Designing a minibinder for a DUF3842 family protein

The target was a bacterial DUF3842 family protein: MKIIVIDGQGGKIGSILIKQLMQEMPEAEILAIGTNSAATGNMLKAGAYAGCSGENPVVVQCKDADIIAGPIGISIANSLLGEVTPKMANAVWKSRAEKILIPCHRCRLHIPGVEDKKISELIGEAVSIIKDIVSGKKTSVFSCME

The starting binder was: DRRFQLDANTVARVYNDNGRLTVEAIDKRSGVTVRAILVHGQIIFTIAGAGDAELSQRLIEAAESIIREAAS

Predicted starting complex, target first:
């Protein structure tokens, strides 16, 4: 099971996500990919197994990922103040991985206390979804038989 | 729950999953599937399958529109 977490700027959403993933799935080996070295470093500190930075790691690592998680901006060209390139966004979408995308309003992370709690709760739900995928519990409601 | 045929290749379903209003939209040709999950007034998206930005954005927009209408 290859799990990658992509984030930019300060890596706050990616770091909270990785920290909670490690609490709920301590055996998981998460690859952190920052759009910049600060995001990567913070995600490594949060418990990522390995880290890399930049556009090409996103393009390469998305090809064989099973799960891609991060703020929804990782899928939107020119988002995160331009740190997410069109190539990065396209690599996320073209991947066969299941993408778990957290609504990201960077201004919310600047509001003391209240926004951090709401982001933590949203990320907790994302972690629950990832756990279900890893355990094989999640199926599409339109899926029935081959 | 409620079911929709959004176009010839796209179906969606609105349902409640463990107390959370949820929309699942699927492109039948590719199998790309988007879920929109309402949590504390915000929407988490999950996307399964290999697609492209245009298809995925259309499914996200459709699922978001449906979940906002269902929540109103």
């Amino acid at each position: 099971m290859k799990i990658i977490v992509i984030d930019g700027q300060g890596g706050k959403i990616g770091s909270i996500l990785i920290k909670q993933l490690m609490q709920e799935m301590p055996e998981a080996e998460i690859l952190a990919i920052g759009t910049n070295s600060a995001a990567t470093g913070n995600m490594l500190k949060a418990g990522a197994y390995a880290g890399c930075s930049g556009e090409n790691p996103v393009v390469v690592q998305c090809k064989d990922a099973d799960i891609i998680a991060g703020p929804i901006g990782i899928s939107i060209a020119n988002s995160l103040l331009g740190e997410v390139t069109p190539k990065m966004a396209n690599a996320v979408w073209k991947s066969r991985a299941e993408k778990i995308l957290i609504p990201c309003h960077r201004c919310r992370l600047h509001i003391p206390g209240v926004e951090d709690k709401k982001i933590s709760e949203l990320i907790g739900e994302a972690v629950s979804i990832i756990k279900d995928i890893v355990s094989g519990k999640k199926t599409s409601v339109f899926s029935c038989m081959e | 729950d409620r079911r929709f045929q959004l176009d010839a290749n796209t179906v969606a379903r609105v349902y409640n999953d463990n107390g959370r209003l949820t929309v699942e939209a699927i492109d039948k040709r590719s199998g790309v599937t988007v879920r929109a999950i309402l949590v504390h007034g915000q929407i988490i998206f999950t996307i399964a399958g290999a697609g492209d930005a245009e298809l995925s954005q259309r499914l996200i927009e459709a699922a978001e529109s449906i979940i906002r209408e269902a929540a109103s």

All structures and binding outcomes here were computed, and none was measured.

1. Val11Thr/Ile44Phe changed two of the binder's strands. Val11 had rested against target Phe142, and Ile44 against target helix residues Leu122, Glu125 and Ile129. The variant's predicted engagement faded sharply, so the starting design remained the running best. No reliable bound structure emerged. The phenylalanine ring may have crowded the helix, though polar threonine could share the blame.

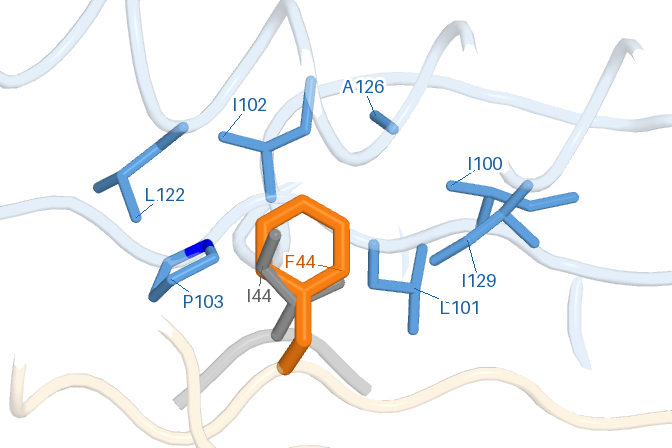
Ile44Phe is shown with the old side chain gray, the new one orange, and target residues including Leu122, Ala126 and Ile129 blue. Only one of the repeated predictions is pictured each time, with dashes for its possible hydrogen bonds; the description keeps to bonds found in a majority of the models.

2. Tyr15Lys/Gly51Lys replaced a strand tyrosine touching target Val141 and a loop glycine whose backbone hydrogen-bonded to that of target Trp93. With these mutations, the binder was predicted to bind far worse, and both were dropped. Its placement became uncertain, leaving it unclear which lysine mattered.

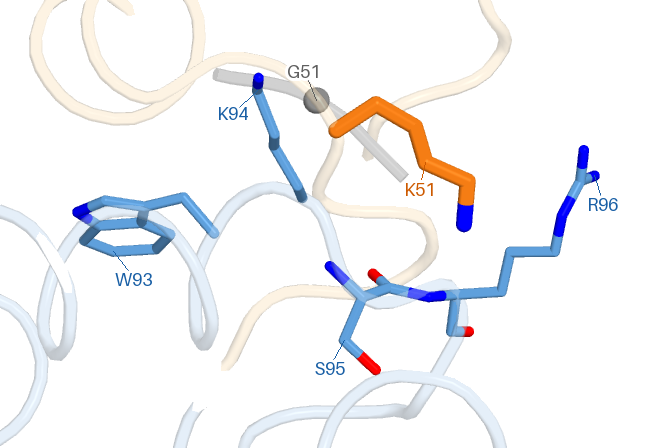
Gly51Lys is overlaid on the earlier pose near target Trp93, Lys94 and Arg96.

3. Thr46Met lengthened a residue on the binder's fifth strand that had grazed target Glu98, Lys99, Ile100 and Ile129. Expected binding was weaker than the running best's, so threonine stayed. The complex could not be modelled reliably, perhaps because methionine needed more room than the site offered.

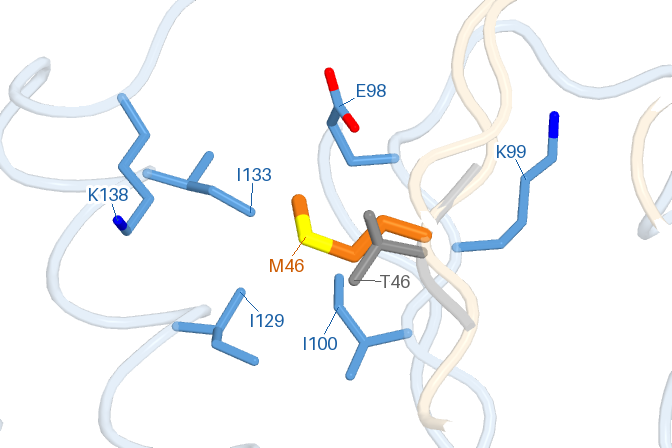
Thr46Met appears with target Glu98, Lys99, Ile100 and Ile129.

4. Phe45Pro altered the neighboring strand residue, which had touched target Ile72 and paired backbones with target Leu101. The computed outcome was strongly negative, and the mutation was discarded. No convincing binding arrangement remained. Proline lacks both an aromatic ring and a backbone NH, so it probably disrupted packing and strand pairing together.

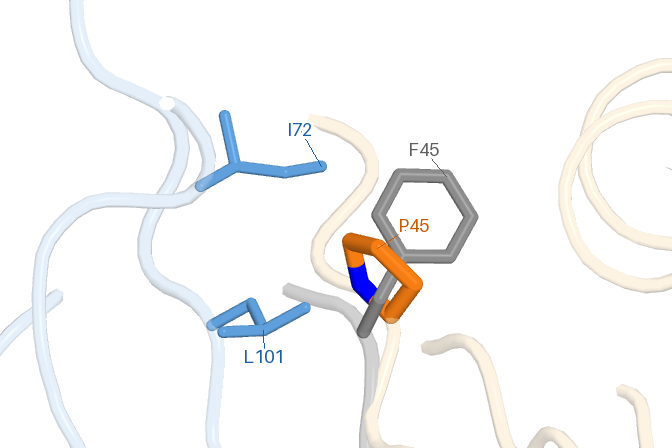
Phe45Pro is superimposed on the earlier pose beside target Ile72 and Leu101.

5. Gln42Trp/Ile47Asp changed the same strand. Gln42 had hydrogen-bonded to target Arg108 and touched Leu122, while Ile47 had lain against target Trp93, Lys99 and Leu101, pairing backbones with Lys99. Predicted engagement fell steeply, and neither mutation was kept. The binder had no dependable position. Putting a charge in a hydrophobic patch was a plausible cause, but tryptophan's effect was not isolated.

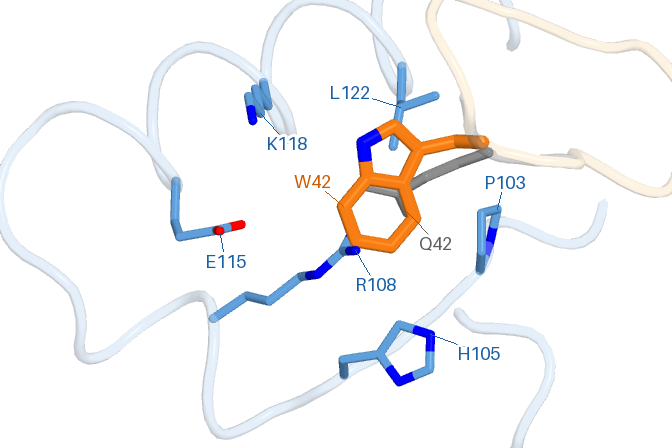
Gln42Trp is laid onto the earlier pose near target His105, Arg108 and Leu122.

6. Gln42Val/Ala50Gln replaced that glutamine again, along with a loop alanine touching target Arg96. With this pair, the binder was predicted to bind much worse, and the starting design stood. The modelled complex was again doubtful. Valine cannot reproduce glutamine's side-chain hydrogen bond, although added bulk in the loop might also have hurt.

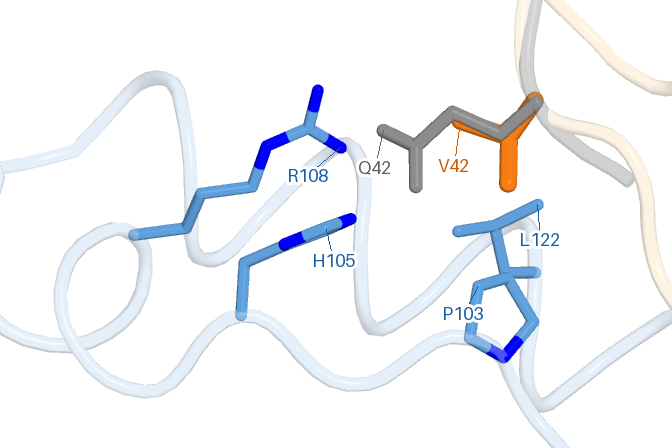
Gln42Val is overlaid on the earlier pose with target Pro103, Arg108 and Leu122.

7. Ile43Pro changed a residue early in the fifth strand that had only brushed target Pro103. Expected binding was stronger than the running best's, and the mutation was carried forward. Proline made equally little contact, while binder Gln42 and Ala53 lost their packing against target Arg108 and Trp93, respectively. Contacts did not explain the gain, but proline may have steadied the nearby turn.

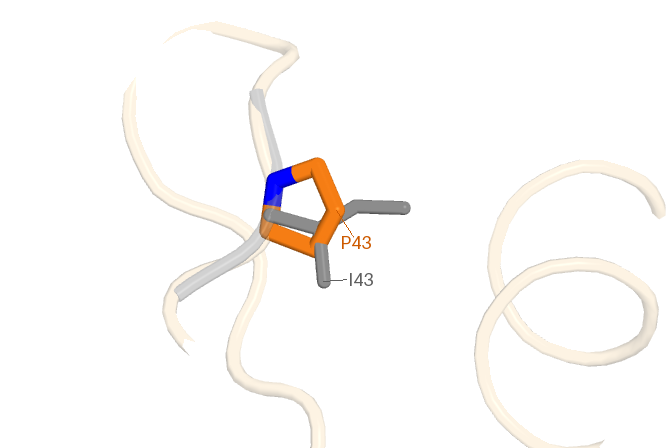
Ile43Pro is shown with no target residue close enough to draw.

8. Ile47Val shortened the strand side chain lying against target Trp93, Lys99 and Leu101. The computed outcome was positive, making this the running best. Valine lost touch with target Leu101 but kept the other contacts, including the backbone bond, and binder Ala53 returned to target Trp93. The smaller side chain possibly let the binder settle closer.

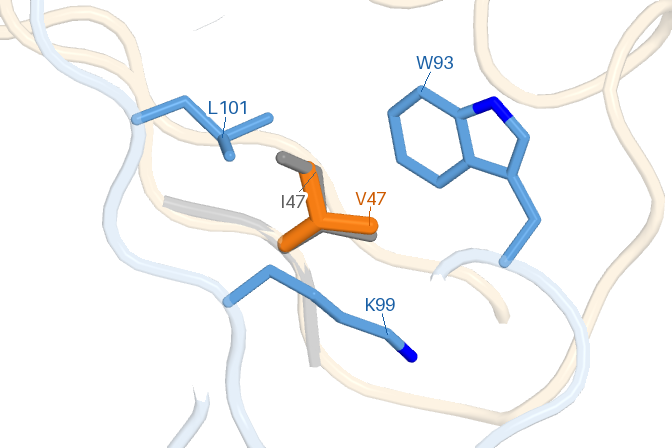
Ile47Val sits beside target Trp93, Lys99 and Leu101.

9. Ser56Pro changed a binder helix residue that had leaned on target Trp93. Predicted engagement intensified, and the mutation was retained. Proline preserved that contact, perhaps offering the tryptophan a better nonpolar surface. Binder Arg35 gained a hydrogen bond to target Thr139's backbone, and binder Thr46 and Ala50 met target Ile100 and Lys94, respectively. Binder Ile44 lost contact with target Ala126.

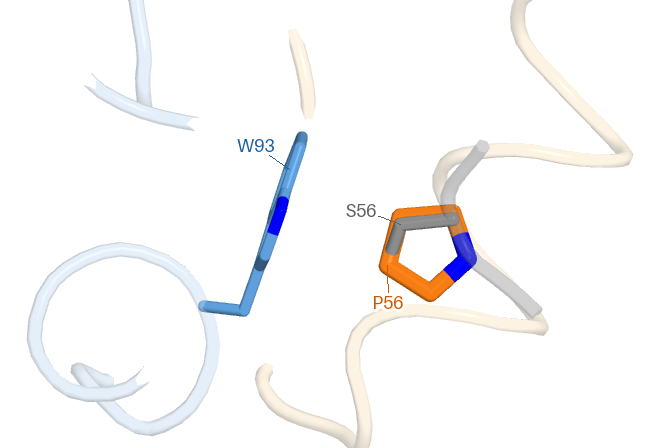
Ser56Pro appears next to target Trp93.

10. Ala48Arg/Gly51Ala replaced a strand alanine skimming target Glu98 and the loop glycine bonded to target Trp93's backbone. With both made, the binder was predicted to bind better, and both went forward. Arg48 formed a salt bridge with target Glu98, while Ala51 preserved the backbone bond. Charge pairing or a less flexible loop could have helped, but neither was tested alone.

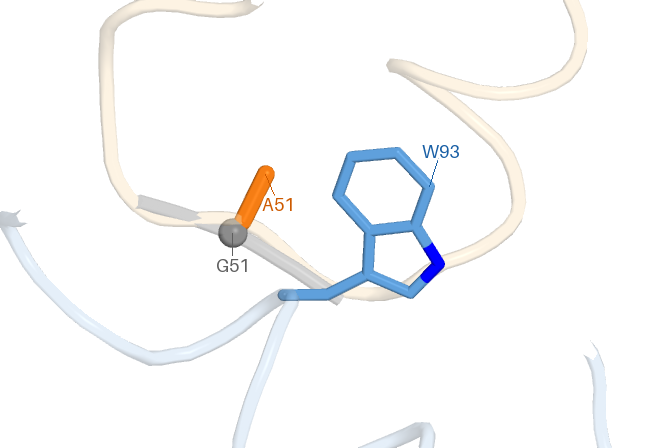
Gly51Ala is drawn with target Trp93.

11. Ala12Leu/Ile60Met changed a strand residue in marginal contact with target Phe142 and a helix residue against target Trp93. Expected binding was on par with the running best's, so neither was adopted. Leu12 found no lasting partner, while Met60 touched target Ile72 as well as Trp93. Binder Gln42 reached target Pro103, but lost packing at binder Ile37, Thr46 and Val47 may have offset these gains.

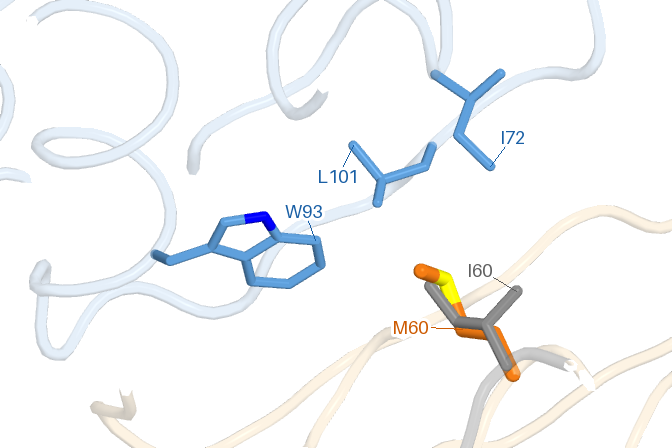
Ile60Met is shown among target Ile72, Trp93 and Leu101.

12. Val47Tyr enlarged the strand residue touching target Trp93 and Lys99. The computed outcome against the running best was heavily negative, so valine stayed. Tyrosine kept those contacts and even added a hydrogen bond to target Trp93's backbone. The contacts therefore did not explain the loss, though the ring may have strained a site suited to something compact.

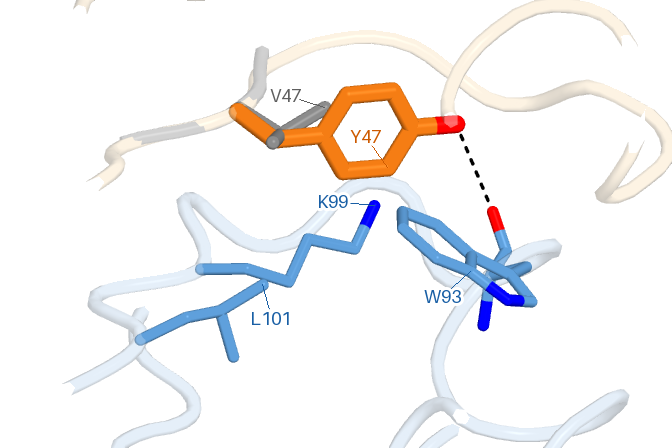
Val47Tyr appears alongside target Trp93, Lys99 and Leu101.

13. His40Ser/Thr46Val replaced a loop histidine that had touched and hydrogen-bonded to target Glu121, plus the strand threonine against target Ile129. Predicted engagement strengthened, and the pair joined the running best. Serine kept the hydrogen bond and valine the packing. Binder Ala50 regained target Arg96, while binder Ile37 left target Ile129. Valine, shaped like threonine but nonpolar, may have suited its hydrophobic neighbor, though serine could also have contributed.

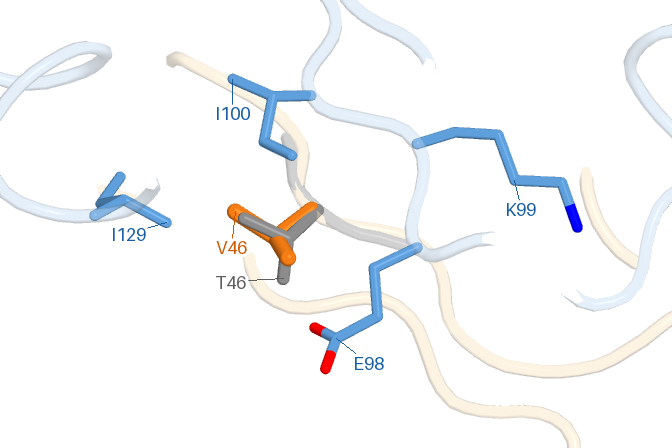
Thr46Val is pictured with target Glu98, Lys99, Ile100 and Ile129.

14. Ala53Glu put a charge on a helix position touching target Trp93. With this mutation, the binder was predicted to bind about equally well, and alanine remained. Glutamate maintained the contact, possibly with its charged tip toward solvent.

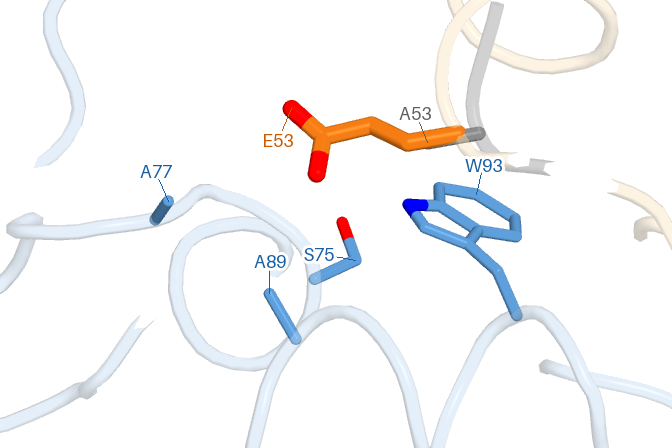
Ala53Glu lies near target Ser75, Ala89 and Trp93.

15. Ile60Gln made another helix residue against target Trp93 polar. Expected binding roughly matched the running best's, and the mutation was left out. Glutamine still touched the tryptophan, suggesting that this position tolerated varied side chains of moderate size.

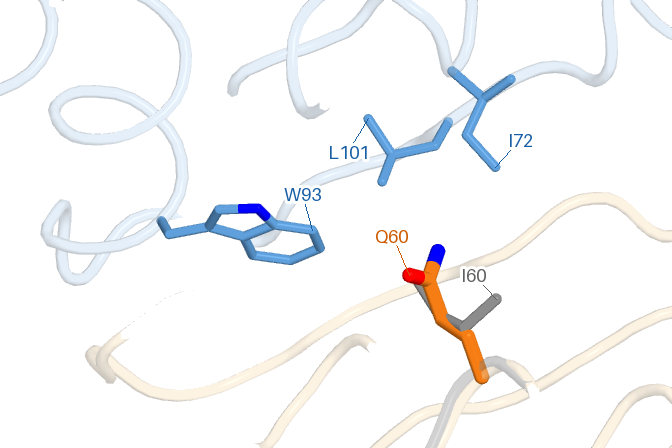
Ile60Gln is drawn beside target Ile72, Trp93 and Leu101.

16. Gly49Tyr replaced a loop glycine whose backbone had hydrogen-bonded to target Lys99. The computed outcome was sharply negative, and glycine stayed. Tyrosine lost that bond and only grazed target Arg96 and Lys99. Binder Ala50 lost its packing and Ala51 its backbone bond, although binder Ile37 and Arg48 gained interactions. The loop probably depended on glycine's small size or unusual backbone angles.

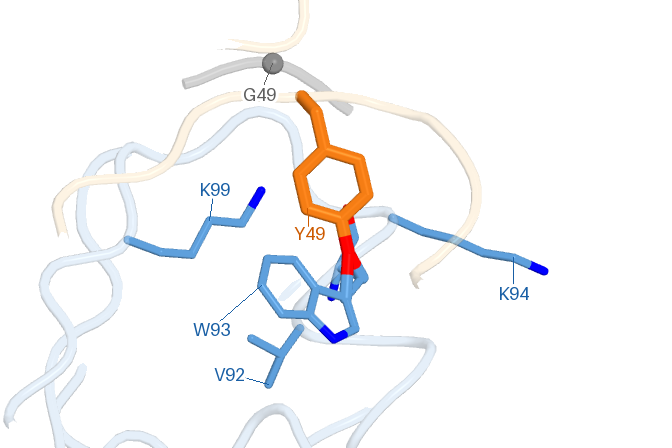
Gly49Tyr appears with target Val92, Trp93, Lys94 and Lys99.

The overall best design came from step 13 and carried His40Ser/Ile43Pro/Thr46Val/Ile47Val/Ala48Arg/Gly51Ala/Ser56Pro. It was predicted to bind far better than the starting design, with a confidently modelled interface.

Its sequence was: DRRFQLDANTVARVYNDNGRLTVEAIDKRSGVTVRAILVSGQPIFVVRGAADAELPQRLIEAAESIIREAAS

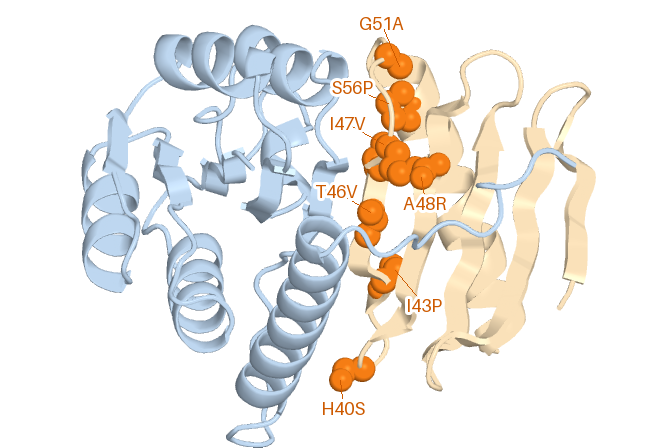
The final complex shows the target in pale blue, the binder in pale orange, and side chains that differ from the start as orange spheres.

The predictions favored a binder whose fifth strand paired with the target's backbone, through binder Phe45 to target Leu101 and binder Val47 to target Lys99. Hydrophobic side chains suited this stretch: isoleucine at 44, phenylalanine at 45 and compact valines at 46 and 47. Binder Arg48 lay against target Glu98, though their salt bridge came and went. The following loop did best with Gly49 and small neighbors. In the binder's helix, Ala53, Pro56 and Ile60 met target Trp93, with proline favored at 56 and some freedom at 53 and 60.

Elsewhere, binder Val11, Arg13, Tyr15, Glu24 and Ile26 covered the target's nonpolar Val141 and Phe142. Binder Arg20, Ser40 and Asp52 supplied polar partners for target Glu125, Glu121 and Lys94, respectively. None of these binder positions was tested alone.

The predictions argued against proline at binder position 45, although it helped at 43, and against methionine at 46 or tyrosine at 47 or 49. Phenylalanine at 44, aspartate at 47, lysine at 51 and replacements for Gln42 also looked risky, but each was seen only alongside another mutation.